Q: What is the target, and where does the binder sit?

A: It is an HNH nuclease domain-containing protein from Bacillota, possibly just one domain of it. A 91-residue minibinder sits against a lysine-rich helix and neighbouring loops. All structures and binding effects here are inferred by computation, not observed.

Q: The target sequence is: MFDYYHRKWKKKQKHILRLDKYKDRVAAMYGRTEEATTVHHIYPAEEYPEYAWCDWNLISVSQGSHNKLENRKTGELTVLGRQLMDITIPGRDWRNKA

The starting binder is: MLREARAEVERLFDEQRLSEEPPSDAEYAATIAALEDLIAALRAELREARSRRYRRELAHEIRVNKRILAKIKRPFREDREERRREARRRR

Co-folded model of the target and the binder:
């Protein structure tokens, strides 16, 4: 359904990485500085296609954080991934708040 | 000096936030230079640091910024190469 390899998505990923200064924003919640390698959908794109391209739903993460948020085999959210989804208010720009 | 180097990197990324378009060649070059300056400042601080914990933190920050620098250099080359391919394909 959602095509991560589409050229448009690659451009969006670069944009989100720049917004996050190439840093893992999930690790930052725990006081850690890590470089980001990919972009994670907070609300899964398959269940929430209407959110798939929204900046508030996209968060830069390291491979380590990504592994903690998503099951690599199934793509399903872990407990931590679901917790992140549950605290994220659709449409709210969490990047511009202290 | 270290504080200023960190702030300059932050400022440059904050400027890039305003557009979904790729940074210009000049913006990429400025960001790369600022990251190189930050890494140099971190190395200077590491040479003077005595605390084992602080030394580990500095070394980690250096590794992170080197990885960011490498990631920025790759998209810069790719964006330039894509523009070259597009130019060659046009009639």
């Amino acid at each position: 359904m959602f095509d991560y390899y589409h050229r448009k998505w690659k451009k969006k990923q670069k944009h989100i990485l720049r917004l996050d200064k190439y840093k893992d924003r999930v690790a930052a919640m725990y006081g850690r500085t890590e470089e980001a390698t990919t972009v994670h959908h907070i609300y899964p794109a398959e269940e929430y296609p209407e959110y798939a391209w929204c900046d508030w739903n996209l968060i830069s993460v390291s491979q380590g954080s990504h592994n903690k948020l998503e099951n690599r085999k199934t793509g399903e959210l872990t407990v931590l991934g679901r917790q992140l989804m549950d605290i994220t208010i659709p449409g709210r720009d969490w990047r511009n708040k202290a | 000096m270290l504080r200023e180097a960190r702030a300059e990197v932050e400022r440059l990324f904050d400027e890039q936030r305003l557009s979904e378009e790729p940074p210009s060649d000049a913006e990429y070059a400025a960001t790369i230079a600022a990251l190189e300056d930050l890494i140099a400042a971190l190395r200077a601080e590491l040479r003077e640091a005595r605390s084992r914990r602080y030394r580990r933190e500095l070394a980690h920050e250096i590794r992170v910024n080197k990885r960011i620098l490498a990631k920025i250099k790759r998209p810069f080359r790719e964006d330039r190469e894509e523009r070259r391919r597009e130019a060659r394909r046009r009639r």

In binder helix 1, F13 rests against target K21 and Y22. What does F13I do?

A: It is expected to hurt badly. No reliable binding pose emerges, suggesting that isoleucine cannot replace the aromatic ring's broad packing surface.

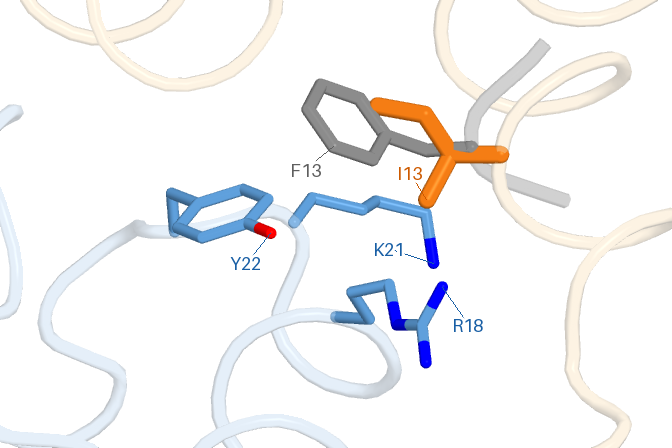
F13I beside target R18, K21 and Y22, with the old side chain gray, the new orange and target residues blue. In every panel, a dashed line is a polar contact in that particular model; the text goes by what most predictions agree on, which may be fewer bonds.

Q: What about Q16L+R83F? Binder Q16 grazes target R18, while R83 has no lasting contact.

A: Predicted binding is sharply reduced. Both positions keep their limited roles, but binder S19 gains a backbone hydrogen bond to target H15 and binder I68 loses target E35. These shifts hardly explain the drop.

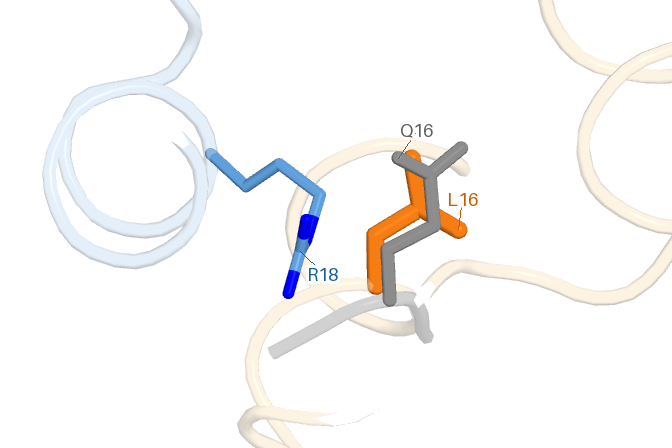
Q16L beside target R18.

Q: In helix 3, I68 packs against target Y22, K23 and E35, and E78 brushes target K14. How does I68V+E78W fare?

A: It greatly underperforms in silico, with no dependable pose. Valine may underfill the site or tryptophan may crowd it; this mutant cannot separate them.

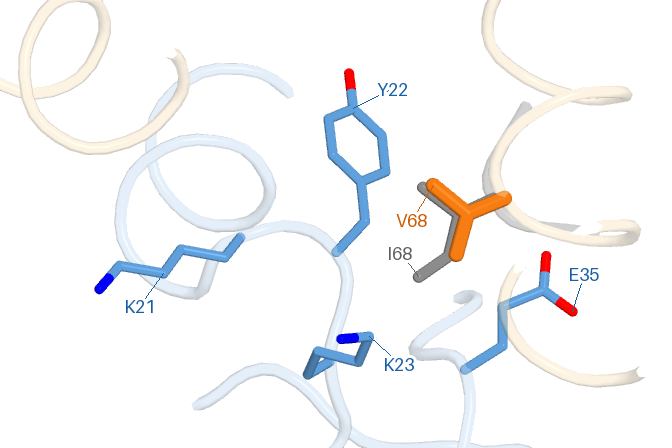
I68V beside target K21, Y22, K23 and E35.

Q: Binder R67 lies against target E35, forming a salt bridge. And R67E?

A: It is predicted to impair binding. Glutamate still touches E35, but attraction probably becomes repulsion, and binder I68 loses its E35 contact.

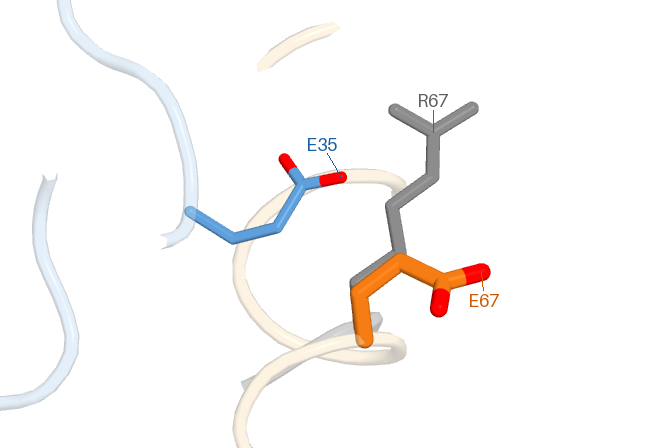
R67E beside target E35.

Q: What does I68Q do to that packing against target Y22, K23 and E35?

A: It is predicted to be very damaging. The binder finds no convincing pose, plausibly because a polar amide suits this spot less than a hydrophobic side chain.

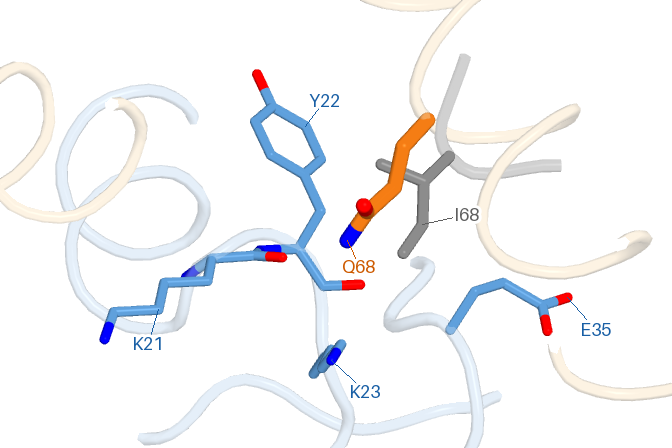
I68Q, laid onto the earlier pose, beside target K21, Y22, K23 and E35.

Q: Binder loop residue E20 salt-bridges target K12, touches H15 and lies near D55. Binder H60 hydrogen-bonds to target T33's backbone. What about E20P+H60N?

A: This mutant underperforms in silico. P20 only skims target H15 and R18, while N60 keeps the hydrogen bond. Target E35 gains a salt bridge with binder R63 but loses binder I68. The lost contacts may outweigh the gain.

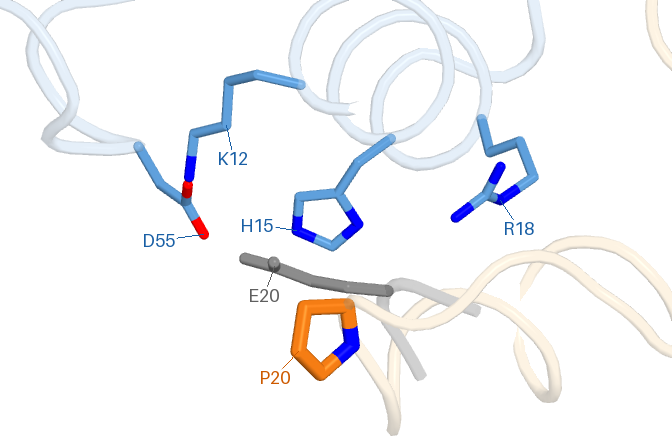
E20P beside target K12, H15, R18 and D55.

Q: And E20P+K71L, pairing that loop swap with one at K71, which contacts target Y22 and T37?

A: Predicted binding is improved, making this the best design so far. P20's backbone hydrogen-bonds to target R18, and L71 adds target E35 to its packing. A stiffer loop and a more hydrophobic surface could both contribute.

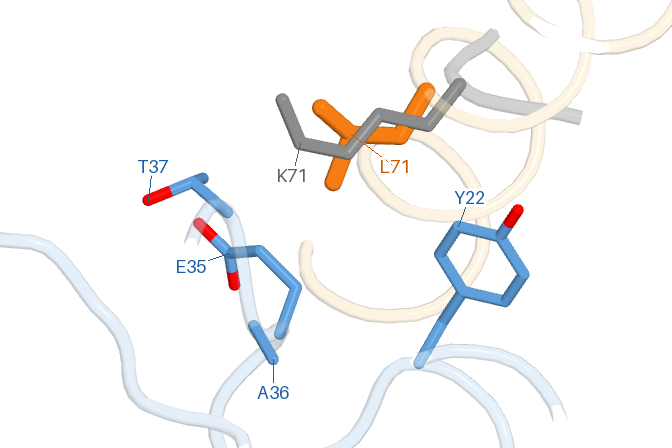
K71L beside target Y22, E35, A36 and T37.

Q: On that design, what does Q16L+E81A do? Q16 grazes target R18, and E81 has no consistent partner.

A: It is expected to help, and both swaps carry forward. Neither adds contacts itself. Binder R17 trades a hydrogen bond to target N96 for one to target L19's backbone, and binder S19's backbone bonds to target R18. The benefit may be indirect.

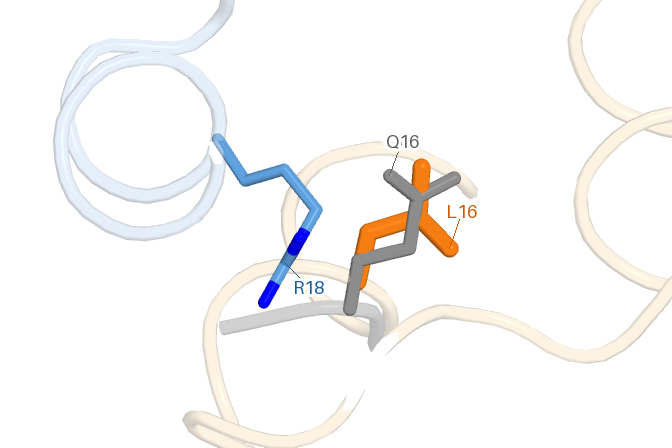
Q16L beside target R18.

Q: Binder S19 now has that bond, and I72 touches target Y22. How about S19T+I72V?

A: The pair is predicted to impair binding severely. T19 loses the bond and only brushes target H15 and R18, while V72 still reaches Y22. A disturbed loop or thinner packing could be responsible.

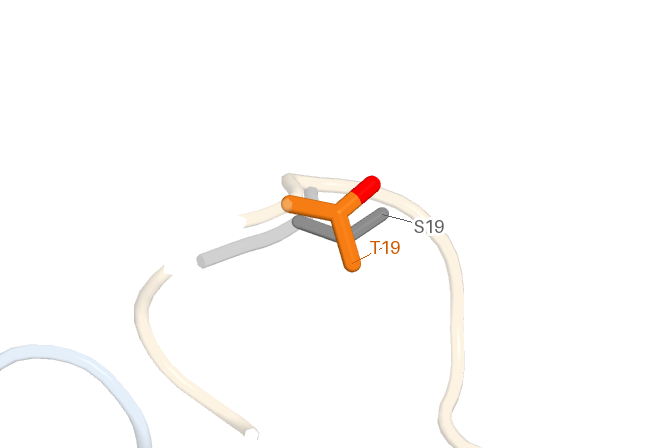
S19T, with no target residue close enough to draw.

Q: Binder R74 sits near the similarly charged target K10. What follows from R74T?

A: Predicted binding is essentially unchanged, so R74 stays. Threonine makes no stable contact, suggesting that the repulsion costs little.

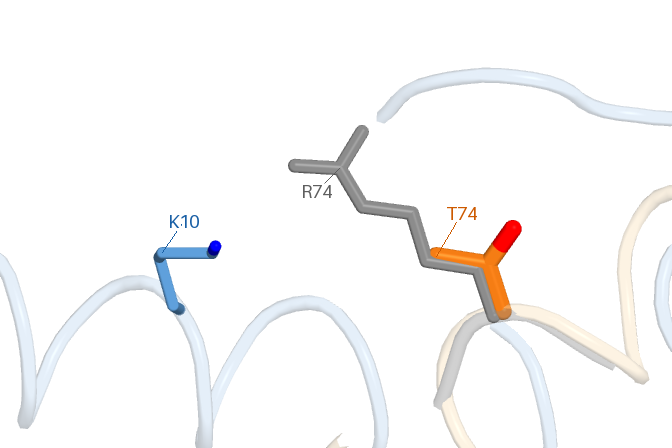
R74T beside target K10.

Q: And D79E, where the aspartate forms a salt bridge with target K14?

A: It is expected to hurt considerably. Despite keeping the charge, E79 has no lasting contact, so side-chain length probably matters.

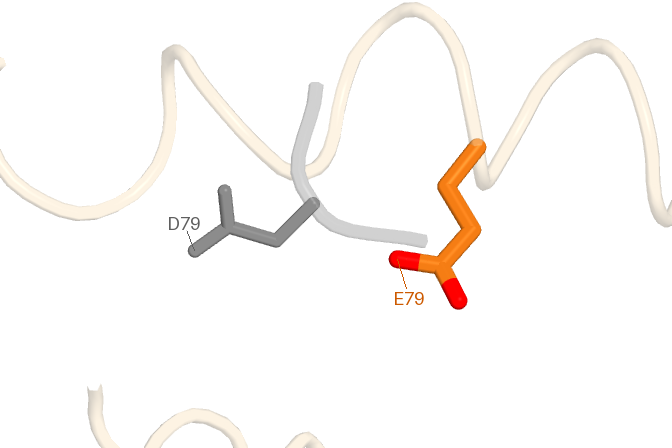
D79E, with the old binder laid onto the new pose and no target residue close enough to draw.

Q: Binder P20 touches target H15 and bonds to R18, while binder E78 now salt-bridges target K14. What about P20D+E78S?

A: Predicted binding is greatly reduced, with no trustworthy pose. A looser loop, the missing charge at 78, or both may explain it.

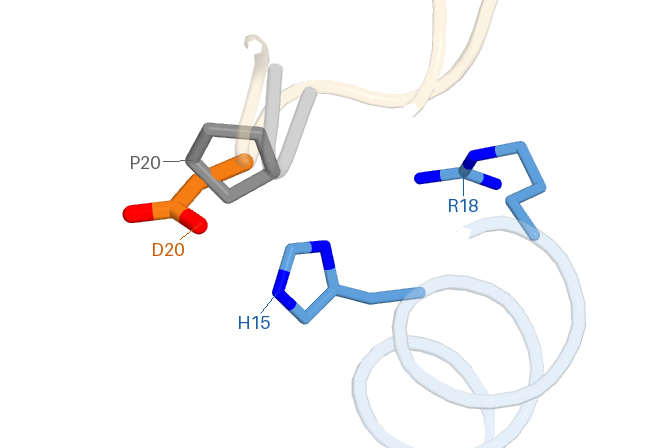
P20D beside target H15 and R18.

Q: Binder R17 packs against and hydrogen-bonds to target L19, and binder S19 bonds to target R18. How does R17Y+S19D fare?

A: It underperforms badly in silico. Y17 lies against target R18 instead, and D19 merely skims target H15 and R18. Losing the backbone hydrogen bonds is a likely cause.

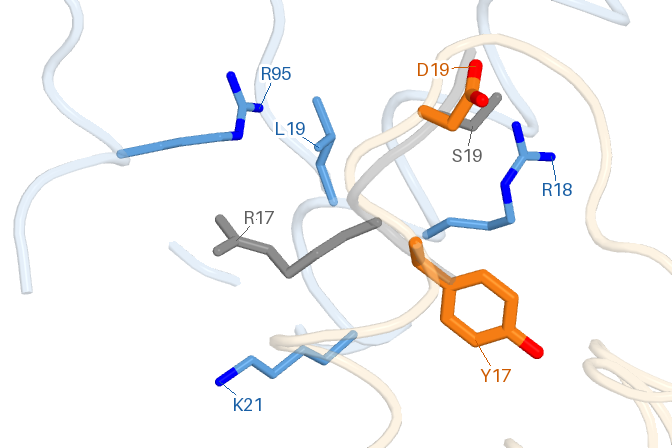
R17Y+S19D beside target R18, L19, K21 and R95.

Q: In helix 1, E10 rests on target K21 and pairs with its charge. And E10L?

A: That swap is predicted to be highly damaging. No clear pose remains, probably because leucine cannot supply the salt bridge.

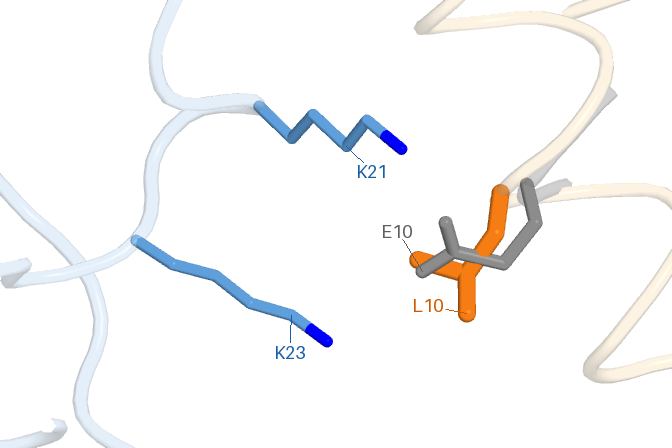
E10L, laid onto the earlier pose, beside target K21 and K23.

Q: What about R17L+V64R? R17 holds target L19, and V64 nestles against target T33, E34 and E35.

A: It is expected to hurt severely, and the binder's placement becomes uncertain. Leucine cannot make arginine's side-chain hydrogen bond, and R64 may be too bulky despite the nearby acids.

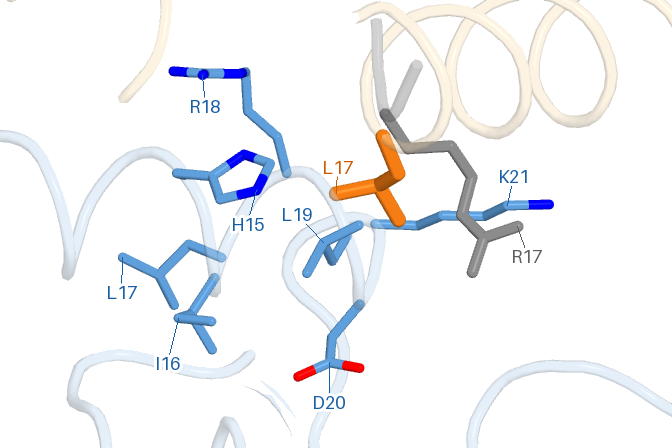
R17L, laid onto the earlier pose, beside target residues H15 through K21.

Q: In helix 3, P75 touches target K14. What does P75F do?

A: It outperforms the best design so far in silico and is kept. F75 reaches target K14, L17 and Y22, although binder L71 loses its packing. Binder P22 meets target K11, and binder E82 salt-bridges target R7, with binder R85's like charge nearby. Broader packing or removing proline from a helix may explain the gain.

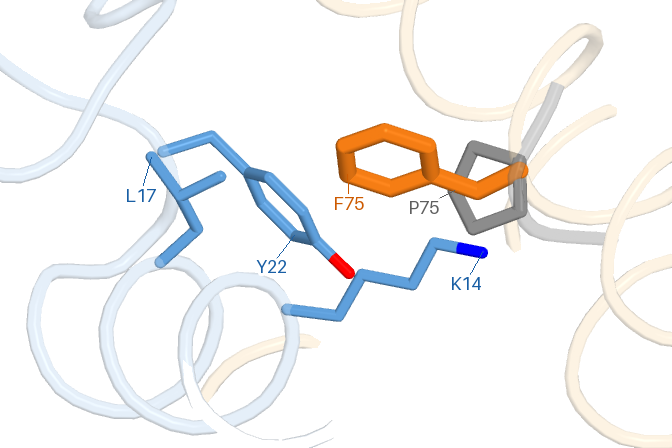
P75F beside target K14, L17 and Y22.

Q: And D14E+F75A, changing that ring and the binder aspartate paired with target K21?

A: The pair is predicted to be tolerated, with no clear gain, and is not kept. E14 retains the bridge, while A75 touches only target K14. Binder L71 regains target Y22 and T37, and binder F13 loses Y22. Removing proline may therefore matter more than adding the ring, though D14E clouds the comparison.

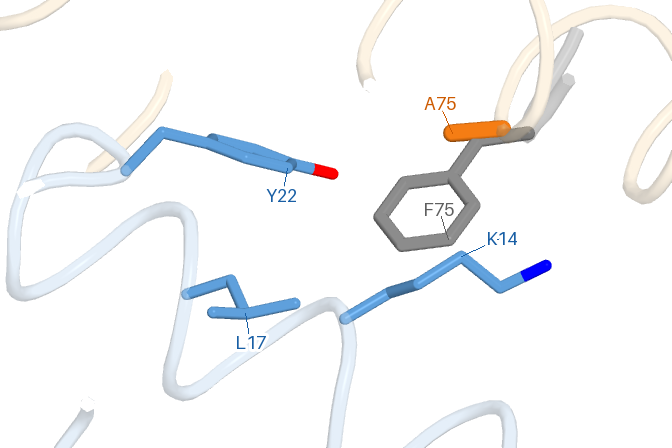
F75A beside target K14, L17 and Y22.

Q: In the binder loop, P23 leans on target R18. What about P23R?

A: Predicted binding is strongly reduced. R23 puts positive charge beside R18, probably displacing the loop: binder P20 loses target H15, and binder E21 loses its bonds to target K11 and R18.

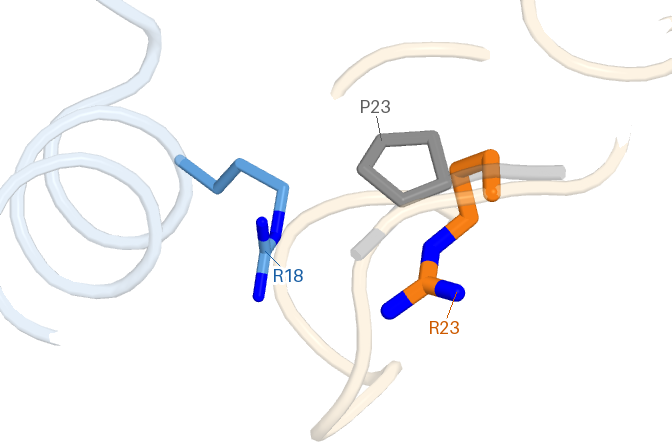
P23R beside target R18.

Q: Which design is best overall?

A: The one carrying Q16L+E20P+K71L+P75F+E81A, which far outperforms the start in silico and has a confidently predicted interface.

Its sequence is: MLREARAEVERLFDELRLSPEPPSDAEYAATIAALEDLIAALRAELREARSRRYRRELAHEIRVNKRILALIKRFFREDRAERRREARRRR

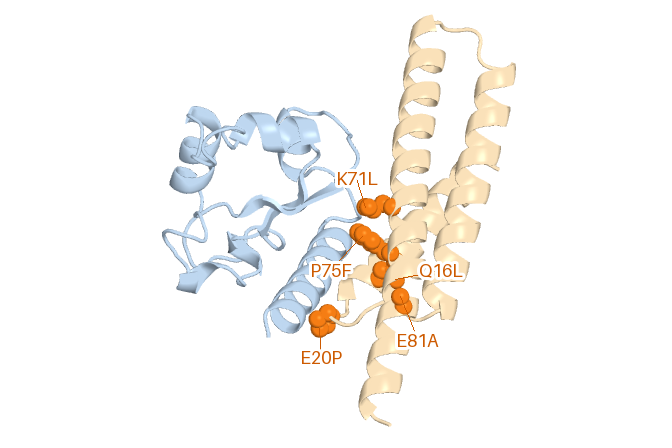
The final complex, with the target pale blue, the binder pale orange and side chains changed from the start as orange spheres.

Q: What does this target want from a binder?

A: The predictions favor acids facing its positive charges: binder E10 and an acid at 14 for target K21, binder E78 and the short D79 for target K14, and binder E82 for target R7. Target E35 instead suits a positive partner, binder R67.

They also favor hydrophobic packing around target Y22, from the binder's aromatic F13 and aliphatic I68 and I72, with compact V64 against target T33 to E35. At binder position 75, phenylalanine is preferred to proline, though alanine may serve. Binder R17 and loop residues 19 to 23 hold target R18 and L19 through packing and backbone hydrogen bonds.

The predictions argue against placing like charges beside target R18 or E35, putting a polar side chain at binder 68, lengthening binder D79, or giving up the binder's charge at 10, its ring at 13 or its loop hydrogen bonds.